# Shaping an antibody against a Rhizobium DUF6894 protein

The target is a DUF6894 domain-containing protein from Rhizobium sp. NFR07, possibly a single domain of it.

Target sequence: MQIFHFNVIYPNKIIPDLEGSAFSDHADAQREAFRSLCSIVANDVEKGRRIEVRQIDVLAPDGSKLHSVTLAELITAVVPFDDDLFFSEVAEQLTRTGELDA

Starting antibody Fv: VH: QVQLVQSGAELKKPGASVKLSCKASGYTFTDFYMSWVKQATGQGLEWIGEIDPDTDRTYYNEKFKGRATLTADKSTSTAYMELRSLRSEDSAVYFCARNYVWRAFAIWGTGTTVTVSS VL: DIQMTQSPSSLSASVGDRVTITCKASDHIDGYLAWYQQKPGQAPRLLISGASTLFTGVPSRFSGSGTGKDYTLTISSLQPEDFATYYCQQVKSINRTFGGGTKVEIK

Folding the sequences together gives this model.
């Protein structure tokens, strides 16, 4: 078991993970960082807040950065993209959503 | 060493109010949300709400909305919970807990016992 | 709100036994689940977050598993200091709800 820390990166500040958590390997820590980023984004959406988080950095106990999970990576992974047909459907839904809550 | 130190026990009558404190140390107070959790004697745990000490924004469990008020004082790194119109079922231990990232509670306060009796 | 159904409500076991506690969520929580240990007169102690991630300083005899709605805490070899009440908590929604607890008694 290894200890990893997950720092949350915003444009103007860094929120440190002071305690850390134990994982069997890097892959498990990376998966948890992705889920944590998903949780932050989902919480912002549920609260109607602007999403400002940029990434979560996975750090070793000595502070060295091992991996980063970015907002762009999250969007790519959770929003299914297809050719022009999919983008047309998404554009229609975003237009409808914007009309309702602008 | 991260610590959350809570105020002492309270004995109140029905209809009164109580204001509990939770003093944080060992970390940057405004970087983390603070939650409050109720545990009635011999019962489970119930989330009351949370406050972002940086912006003073609050979010409440609907069961407590209108009776609980969460505040924070940046200058003293202290979070507060006021519970109004106390009833006998409000008798419980109340914990503050720091949450962030995984939204689990890694750091808990010492707990404050509130007893409401006539 | 997502309700958490925890079972059993209590159990008795001997030192060295394998203990299994389960939680079922009323909706998919996709691994956003924590486990806590609480001893009398103390605050809860975080054991596991993210369904299976062991918190720093927690003994490796504790493990968590599960997906979707169904989650399990396992103590591989029960120790005398593991006498306590255990709670699950879903952390997917803003209103984080807890299971009803499982009291573990040492025979």
């Amino acid at each position: 078991m290894q200890i990893f820390h997950f720092n949350v990166i915003y444009p103007n500040k860094i929120i440190p993970d002071l305690e850390g958590s134990a994982f069997s390997d890097h892959a498990d820590a990376q998966r948890e960082a992705f889920r944590s980023l998903c949780s932050i984004v989902a919480n912002d959406v549920e609260k109607g807040r602007r999403i400002e988080v940029r990434q979560i950095d996975v750090l070793a106990p000595d502070g060295s950065k091992l991996h980063s999970v970015t907002l762009a990576e999250l969007i790519t992974a959770v929003v299914p993209f297809d050719d022009d047909l999919f983008f047309s459907e998404v554009a229609e839904q975003l237009t409808r959503t914007g009309e309702l809550d602008a | 060493q991260v610590q959350l130190v809570q105020s002492g026990a309270e004995l109140k009558k029905p209809g009164a109010s109580v204001k509990l404190s939770c003093k944080a140390s060992g970390y940057t107070f405004t970087d983390f949300y603070m939650s409050w959790v109720k545990q009635a004697t011999g019962q489970g745990l119930e989330w009351i709400g949370e406050i972002d000490p940086d912006t003073d924004r609050t979010y409440y469990n609907e069961k407590f909305k209108g009776r609980a008020t969460l505040t924070a004082d940046k200058s003293t790194s202290t979070a507060y919970m006021e519970l109004r119109s106390l009833r006998s079922e409000d008798s419980a231990v109340y914990f503050c807990a720091r949450n962030y990232v995984w939204r689990a509670f890694a750091i808990w306060g010492t707990g404050t016992t509130v007893t409401v009796s006539s | 709100d997502i309700q958490m159904t925890q079972s059993p409500s209590s159990l008795s076991a001997s030192v060295g036994d394998r203990v299994t506690i389960t939680c079922k969520a009323s909706d998919h929580i996709d691994g956003y689940l924590a486990w806590y240990q609480q001893k009398p007169g103390q605050a809860p102690r975080l054991l596991i977050s993210g369904a299976s991630t062991l918190f720093t300083g927690v003994p490796s005899r504790f493990s968590g598993s599960g997906t979707g709605k169904d989650y399990t805490l396992t103590i591989s070899s029960l120790q005398p200091e593991d006498f306590a009440t255990y709670y699950c908590q879903q952390v997917k929604s803003i209103n984080r709800t807890f299971g009803g607890g499982t009291k573990v008694e040492i025979k």

The site spanned a helical face from Glu32 to Lys47, neighboring strands, and loops that included Pro16 to Gly20 and Arg49. All structures and binding outcomes described here were computed, not measured.

Binder residues are marked VH or VL, and unmarked residues belong to the target. Numbering is sequential along each chain. Each trial was compared with the parent, the leading design at that point.

## 1. VH Y27F

VH Y27F underperformed in silico. VH Tyr27, in CDR-H1, had only grazed Leu18, and the variant could not be placed reliably on the target. So faint a contact does not explain why removing the hydroxyl mattered.

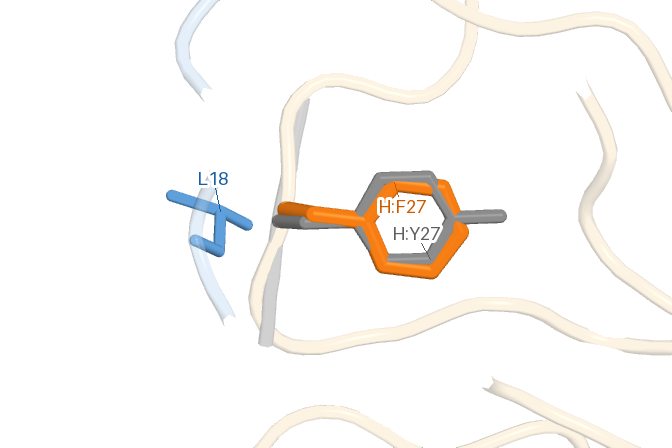
VH Y27F overlaid on the parent's pose near Leu18, with the old side chain gray, the new one orange and target residues blue. Dashes in these pictures mark polar contacts in a single prediction; the text goes by what most predictions agree on, which may be fewer bonds.

## 2. VL G31Y

Predicted affinity decreased with VL G31Y. In CDR-L1, the backbone of VL Gly31 had hydrogen-bonded to Arg35. The variant's pose was uncertain, but a large ring may be hard to accommodate where the backbone approaches the target so closely.

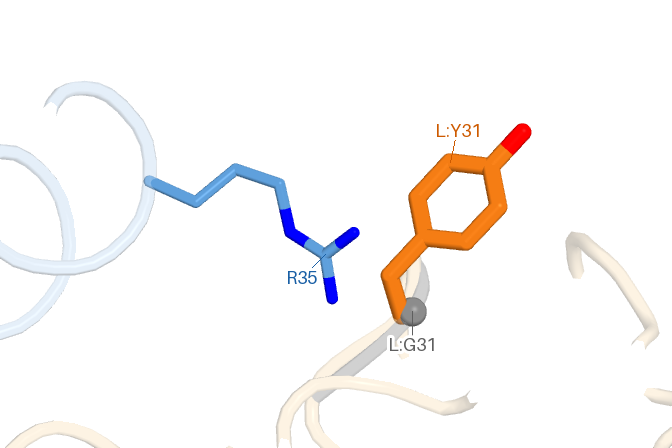
VL G31Y overlaid on the parent's pose, with Arg35.

## 3. VH R57K

VH R57K came out behind in the prediction. VH Arg57, in CDR-H2, had rested against Arg49 despite their shared positive charge. Lysine kept that charge, and without a dependable pose the cause remained unclear.

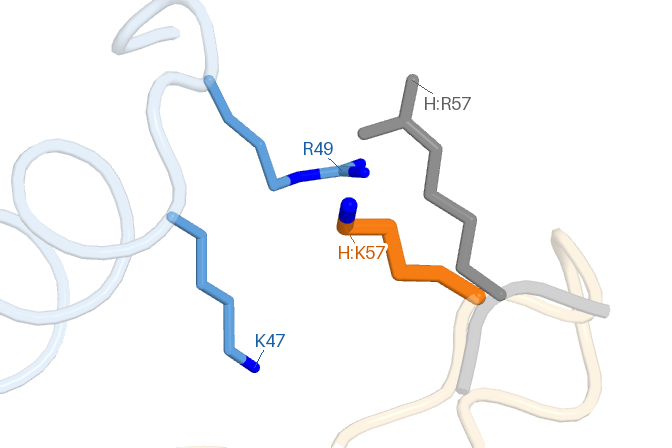
VH R57K overlaid on the parent's pose, with Lys47 and Arg49.

## 4. VH Y33D

VH Y33D was predicted to improve binding greatly, and it became the parent. VH Tyr33, in CDR-H1, had merely brushed Lys47, whereas aspartate formed a salt bridge with it. A negative charge facing this basic patch probably drove the gain.

The surroundings shifted too. The salt bridge to Lys13 passed from VH Asp54 to VH Asp31, VH Arg57 no longer crowded the charge of Arg49, VH Val101 met Ile40, and VH Trp102 stopped leaning on Glu32.

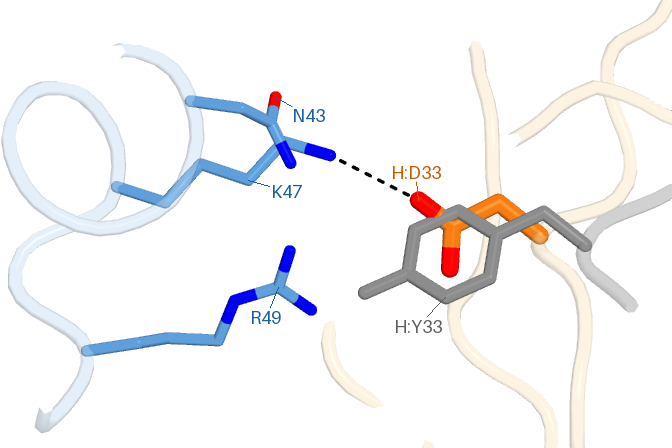
VH Y33D with Asn43, Lys47 and Arg49.

## 5. VH Y59V

VH Y59V was a poorer predicted binder. VH Tyr59, in CDR-H2, had lain against Lys47 and hydrogen-bonded to its backbone. Valine still touched the lysine but has no hydroxyl, and the missing bond plausibly contributed. VL contacts around Arg35 and Gly20 also rearranged.

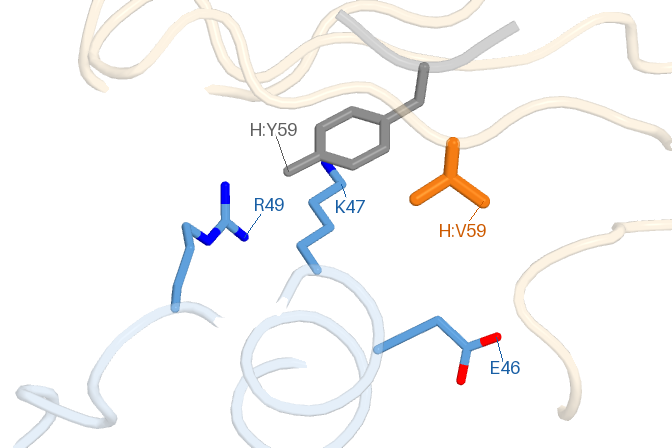
VH Y59V with Glu46, Lys47 and Arg49.

## 6. VH R98G

With VH R98G, predicted affinity fell sharply. VH Arg98, at the base of CDR-H3, had made a salt bridge with Glu19, and the variant had no trustworthy pose. Glycine removed the charge and may also have loosened the loop.

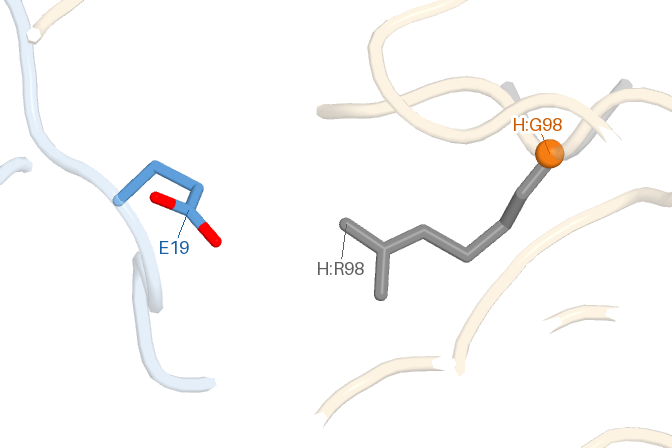
VH R98G with Glu19.

## 7. VL T56W

VL T56W was predicted to impair binding. VL Thr56, in CDR-L2, had nestled against Glu19 and Gly20, with a backbone-to-backbone hydrogen bond to the latter. Tryptophan touched Ile3 instead, and VL Leu54 lost its packing against Ala22. The indole was probably too bulky for this close fit.

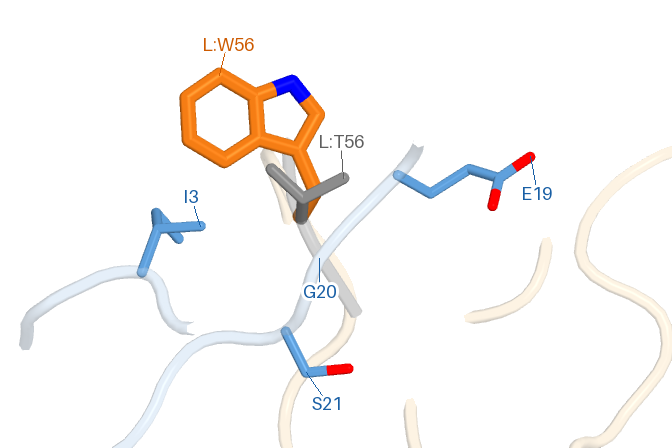
VL T56W with Ile3, Glu19, Gly20 and Ser21.

## 8. VL G50A

VL G50A fell behind the parent in the prediction. The backbone of VL Gly50, in CDR-L2, had hydrogen-bonded to Arg35, whereas alanine only skimmed Glu32. Even a methyl group may have been enough to disturb the approach to the arginine.

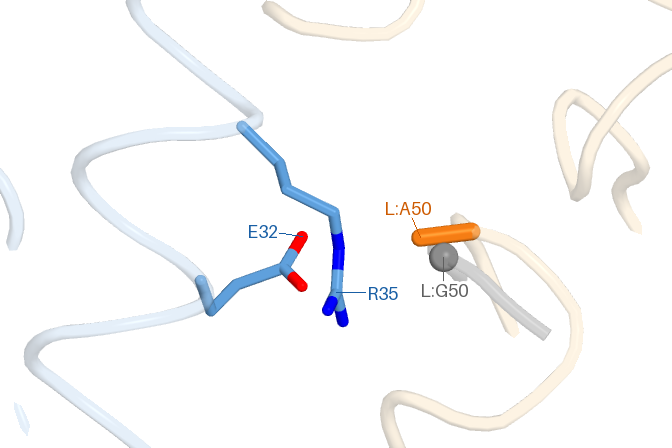
VL G50A with Glu32 and Arg35.

## 9. VH D52K

Predicted affinity dropped with VH D52K. VH Asp52, in CDR-H2, had formed a salt bridge with Arg49, but lysine found no stable partner. The bridges from VH Asp31 to Lys13 and VH Asp33 to Lys47 also vanished, suggesting that the reversed charge unsettled the wider acidic cluster.

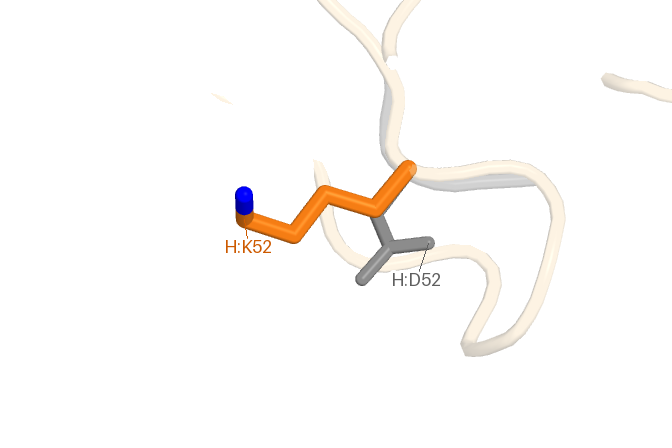
VH D52K with the parent overlaid on the new pose, and no target residue near enough to draw.

## 10. VH D33T

VH D33T underperformed by a wide margin in silico. Threonine could not replace the salt bridge from VH Asp33 to Lys47, and no reliable pose emerged. Since both tyrosine and threonine trailed aspartate, charge seemed to matter more here than small size.

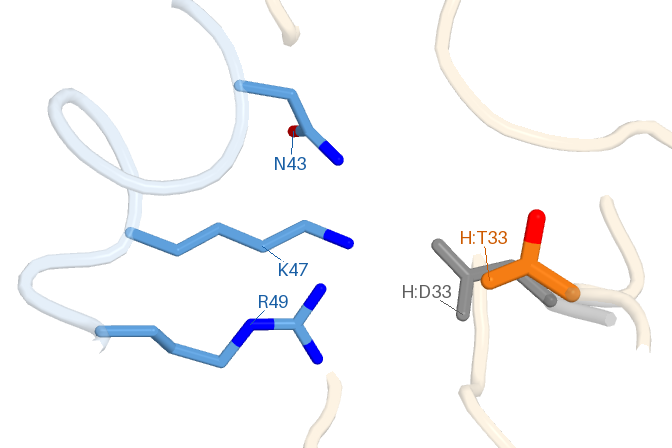
VH D33T with Asn43, Lys47 and Arg49.

## 11. VH Y100K

VH Y100K left predicted affinity about the same, and the parent was kept. VH Tyr100, in CDR-H3, had hydrogen-bonded to Tyr10 and touched Ile15. Lysine instead formed a salt bridge with Asp17, while VL Thr56 traded packing for hydrogen bonds to the Gly20 and Ser21 backbone. The gains and losses apparently balanced.

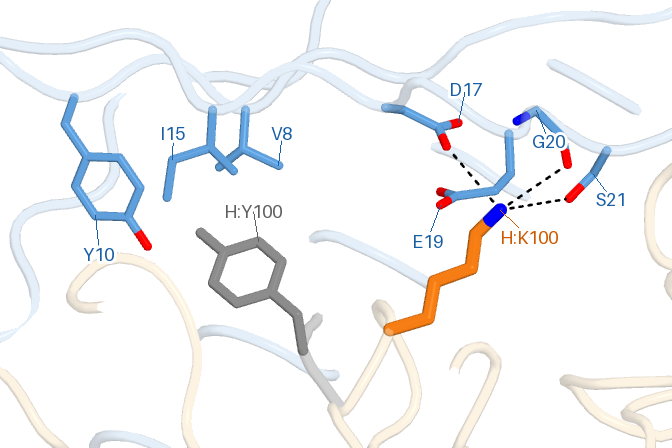
VH Y100K with Tyr10, Ile15, Asp17 and nearby target residues.

## 12. VH D31S

VH D31S made a poorer predicted binder. Serine preserved this CDR-H1 position's contact with Ile15 but lacked the salt bridge that VH Asp31 had made with Lys13. That lost pairing was the likeliest cause.

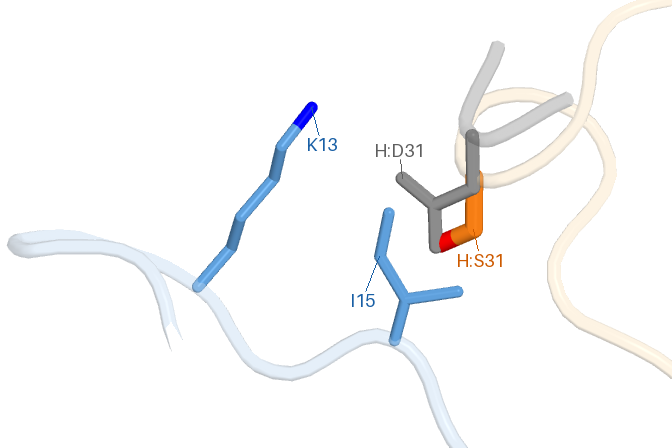
VH D31S with Lys13 and Ile15.

## 13. VH F32L

VH F32L outperformed the parent in silico and was carried forward. Phenylalanine and leucine both rested on Ile15 from CDR-H1, so the direct contact explained little. However, VH Tyr100 now lay against Asp17 and hydrogen-bonded to it. The smaller side chain may have let CDR-H3 settle more favorably.

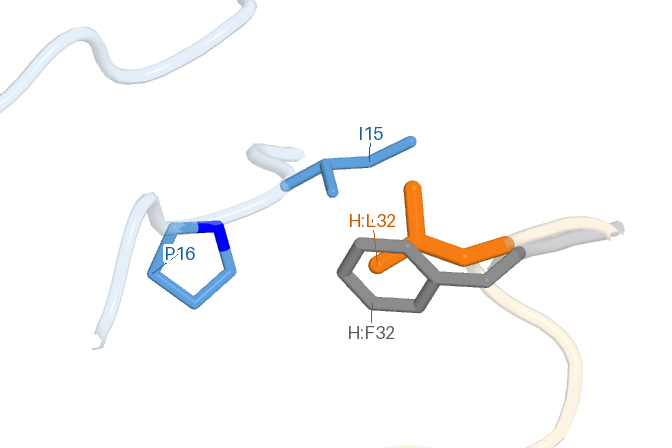
VH F32L with Ile15 and Pro16.

## 14. VL F55Y

VL F55Y came out behind in the prediction. Either ring sat against Glu19 from CDR-L2, but hydrogen bonds disappeared elsewhere: VH Tyr100 to Asp17, VL Asp30 to Arg35, and VL Thr56 to Gly20. The added hydroxyl may have nudged the interface out of alignment.

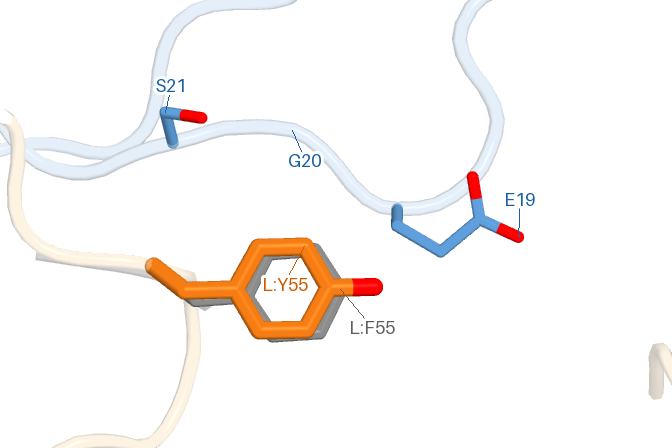
VL F55Y with Glu19, Gly20 and Ser21.

## 15. VH W102D

Predicted affinity increased with VH W102D, which became the new parent. VH Trp102, in CDR-H3, had touched and hydrogen-bonded to Ser36. Aspartate instead formed a salt bridge with Arg35, although it also sat near the negative Glu32.

VH Tyr100 gained hydrogen bonds to the Gly20 and Ser21 backbone and VH Val101 reached Phe6, while VL Asp30 and VL Gly31 lost their backbone bonds to Arg35. The new charge pair and the reseated loop apparently outweighed these costs.

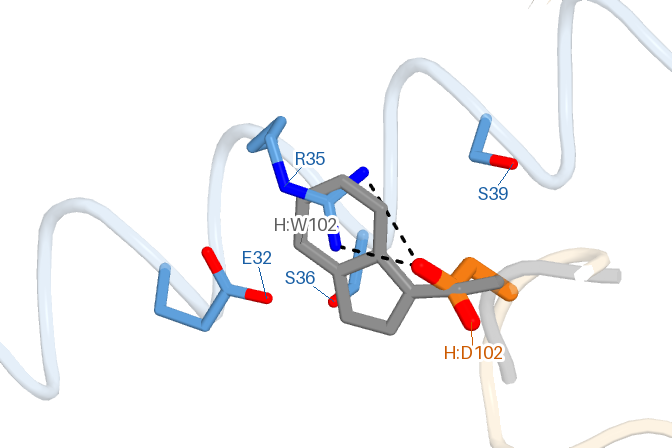
VH W102D with Glu32, Arg35, Ser36 and Ser39.

## 16. VH D31N

VH D31N was level with the parent in the prediction and was not adopted. Both residues touched Ile15. In this parent, VH Asp31 no longer bridged to Lys13, which may explain why losing the charge cost little here, unlike in trial 12.

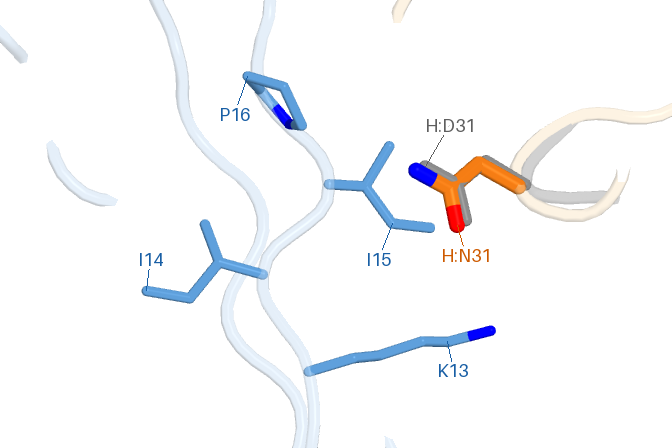
VH D31N with Lys13, Ile14, Ile15 and Pro16.

## 17. VH D102H

VH D102H was predicted to impair binding. Histidine gave up the salt bridge to Arg35 and made only glancing contact with Glu32, Ser36 and Ser39. The VL backbone bonds to Arg35 returned, while the VH Tyr100 and VH Val101 contacts gained in trial 15 disappeared. This reversal supported the idea that aspartate helped seat CDR-H3.

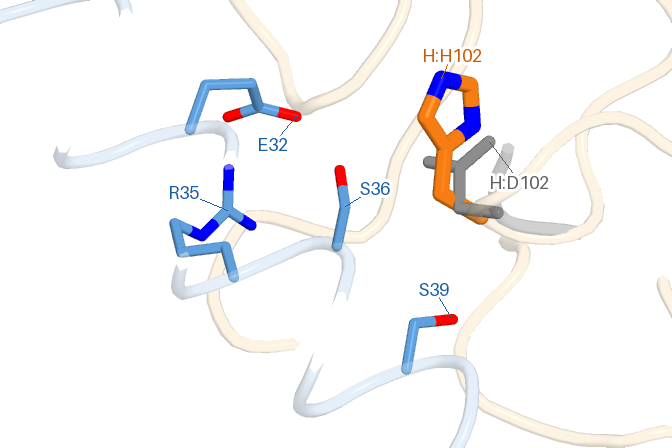
VH D102H with Glu32, Arg35, Ser36 and Ser39.

## 18. VH R57Y

VH R57Y made no clear difference in silico, so the parent stood. VH Arg57 had hydrogen-bonded to the Lys47 backbone, whereas tyrosine only brushed Arg49. Neither that bond nor a positive charge seemed essential in this parent.

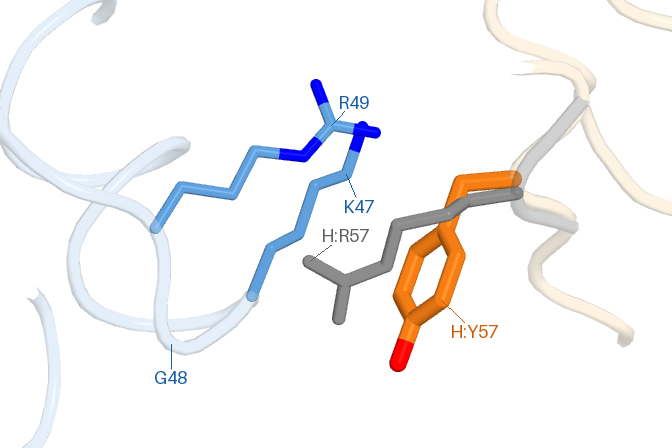
VH R57Y with Lys47, Gly48 and Arg49.

## The final design

The best design combined VH F32L+Y33D+W102D with an unchanged VL. It far outperformed the starting antibody in silico, and its interface was modelled with confidence.

Final sequence: VH: QVQLVQSGAELKKPGASVKLSCKASGYTFTDLDMSWVKQATGQGLEWIGEIDPDTDRTYYNEKFKGRATLTADKSTSTAYMELRSLRSEDSAVYFCARNYVDRAFAIWGTGTTVTVSS VL: DIQMTQSPSSLSASVGDRVTITCKASDHIDGYLAWYQQKPGQAPRLLISGASTLFTGVPSRFSGSGTGKDYTLTISSLQPEDFATYYCQQVKSINRTFGGGTKVEIK

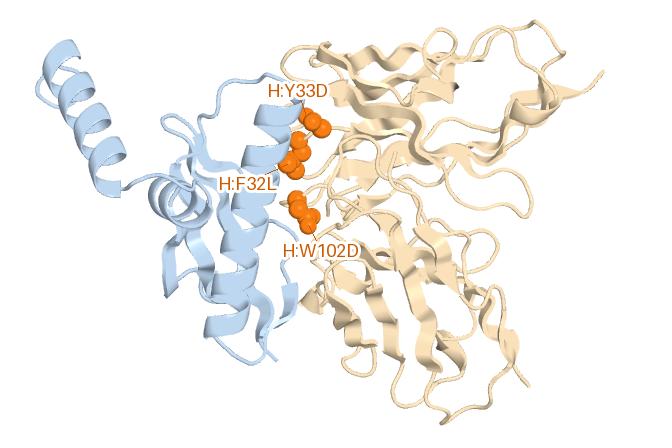
The final complex, with the target pale blue, the binder pale orange and the changed side chains as orange spheres.

## What this target wants from a binder

Above all, the predictions favored matched charges. Lys47 and Arg49 were met by VH Asp33, VH Asp52 and the untested VH Glu50. Arg35 favored aspartate at VH 102 over tryptophan or histidine, and Glu19 paired with VH Arg98. Among these positions, neutral replacements at VH 33 and VH 98 carried the largest predicted penalties, and reversing the charge at VH 52 was also unfavorable.

Around these pairs, the predictions favored leucine over phenylalanine at VH 32 beside Ile15, tyrosine at VH 59 against Lys47, and phenylalanine at VL 55 against Glu19. VH Val101, VH Arg103, VL Tyr32 and VL Ile94 also lined the final interface but were never varied. There was some latitude for lysine at VH 100, tyrosine at VH 57 and asparagine at VH 31, though not for lysine or serine at the latter two positions, respectively, in earlier parents.

Finally, the predictions favored small residues where the VL backbone ran close to the target: glycine at VL 31 and VL 50, and threonine at VL 56. They argued against added bulk there, and against assuming that a hydroxyl can be freely removed or added, as at VH 27 and VL 55.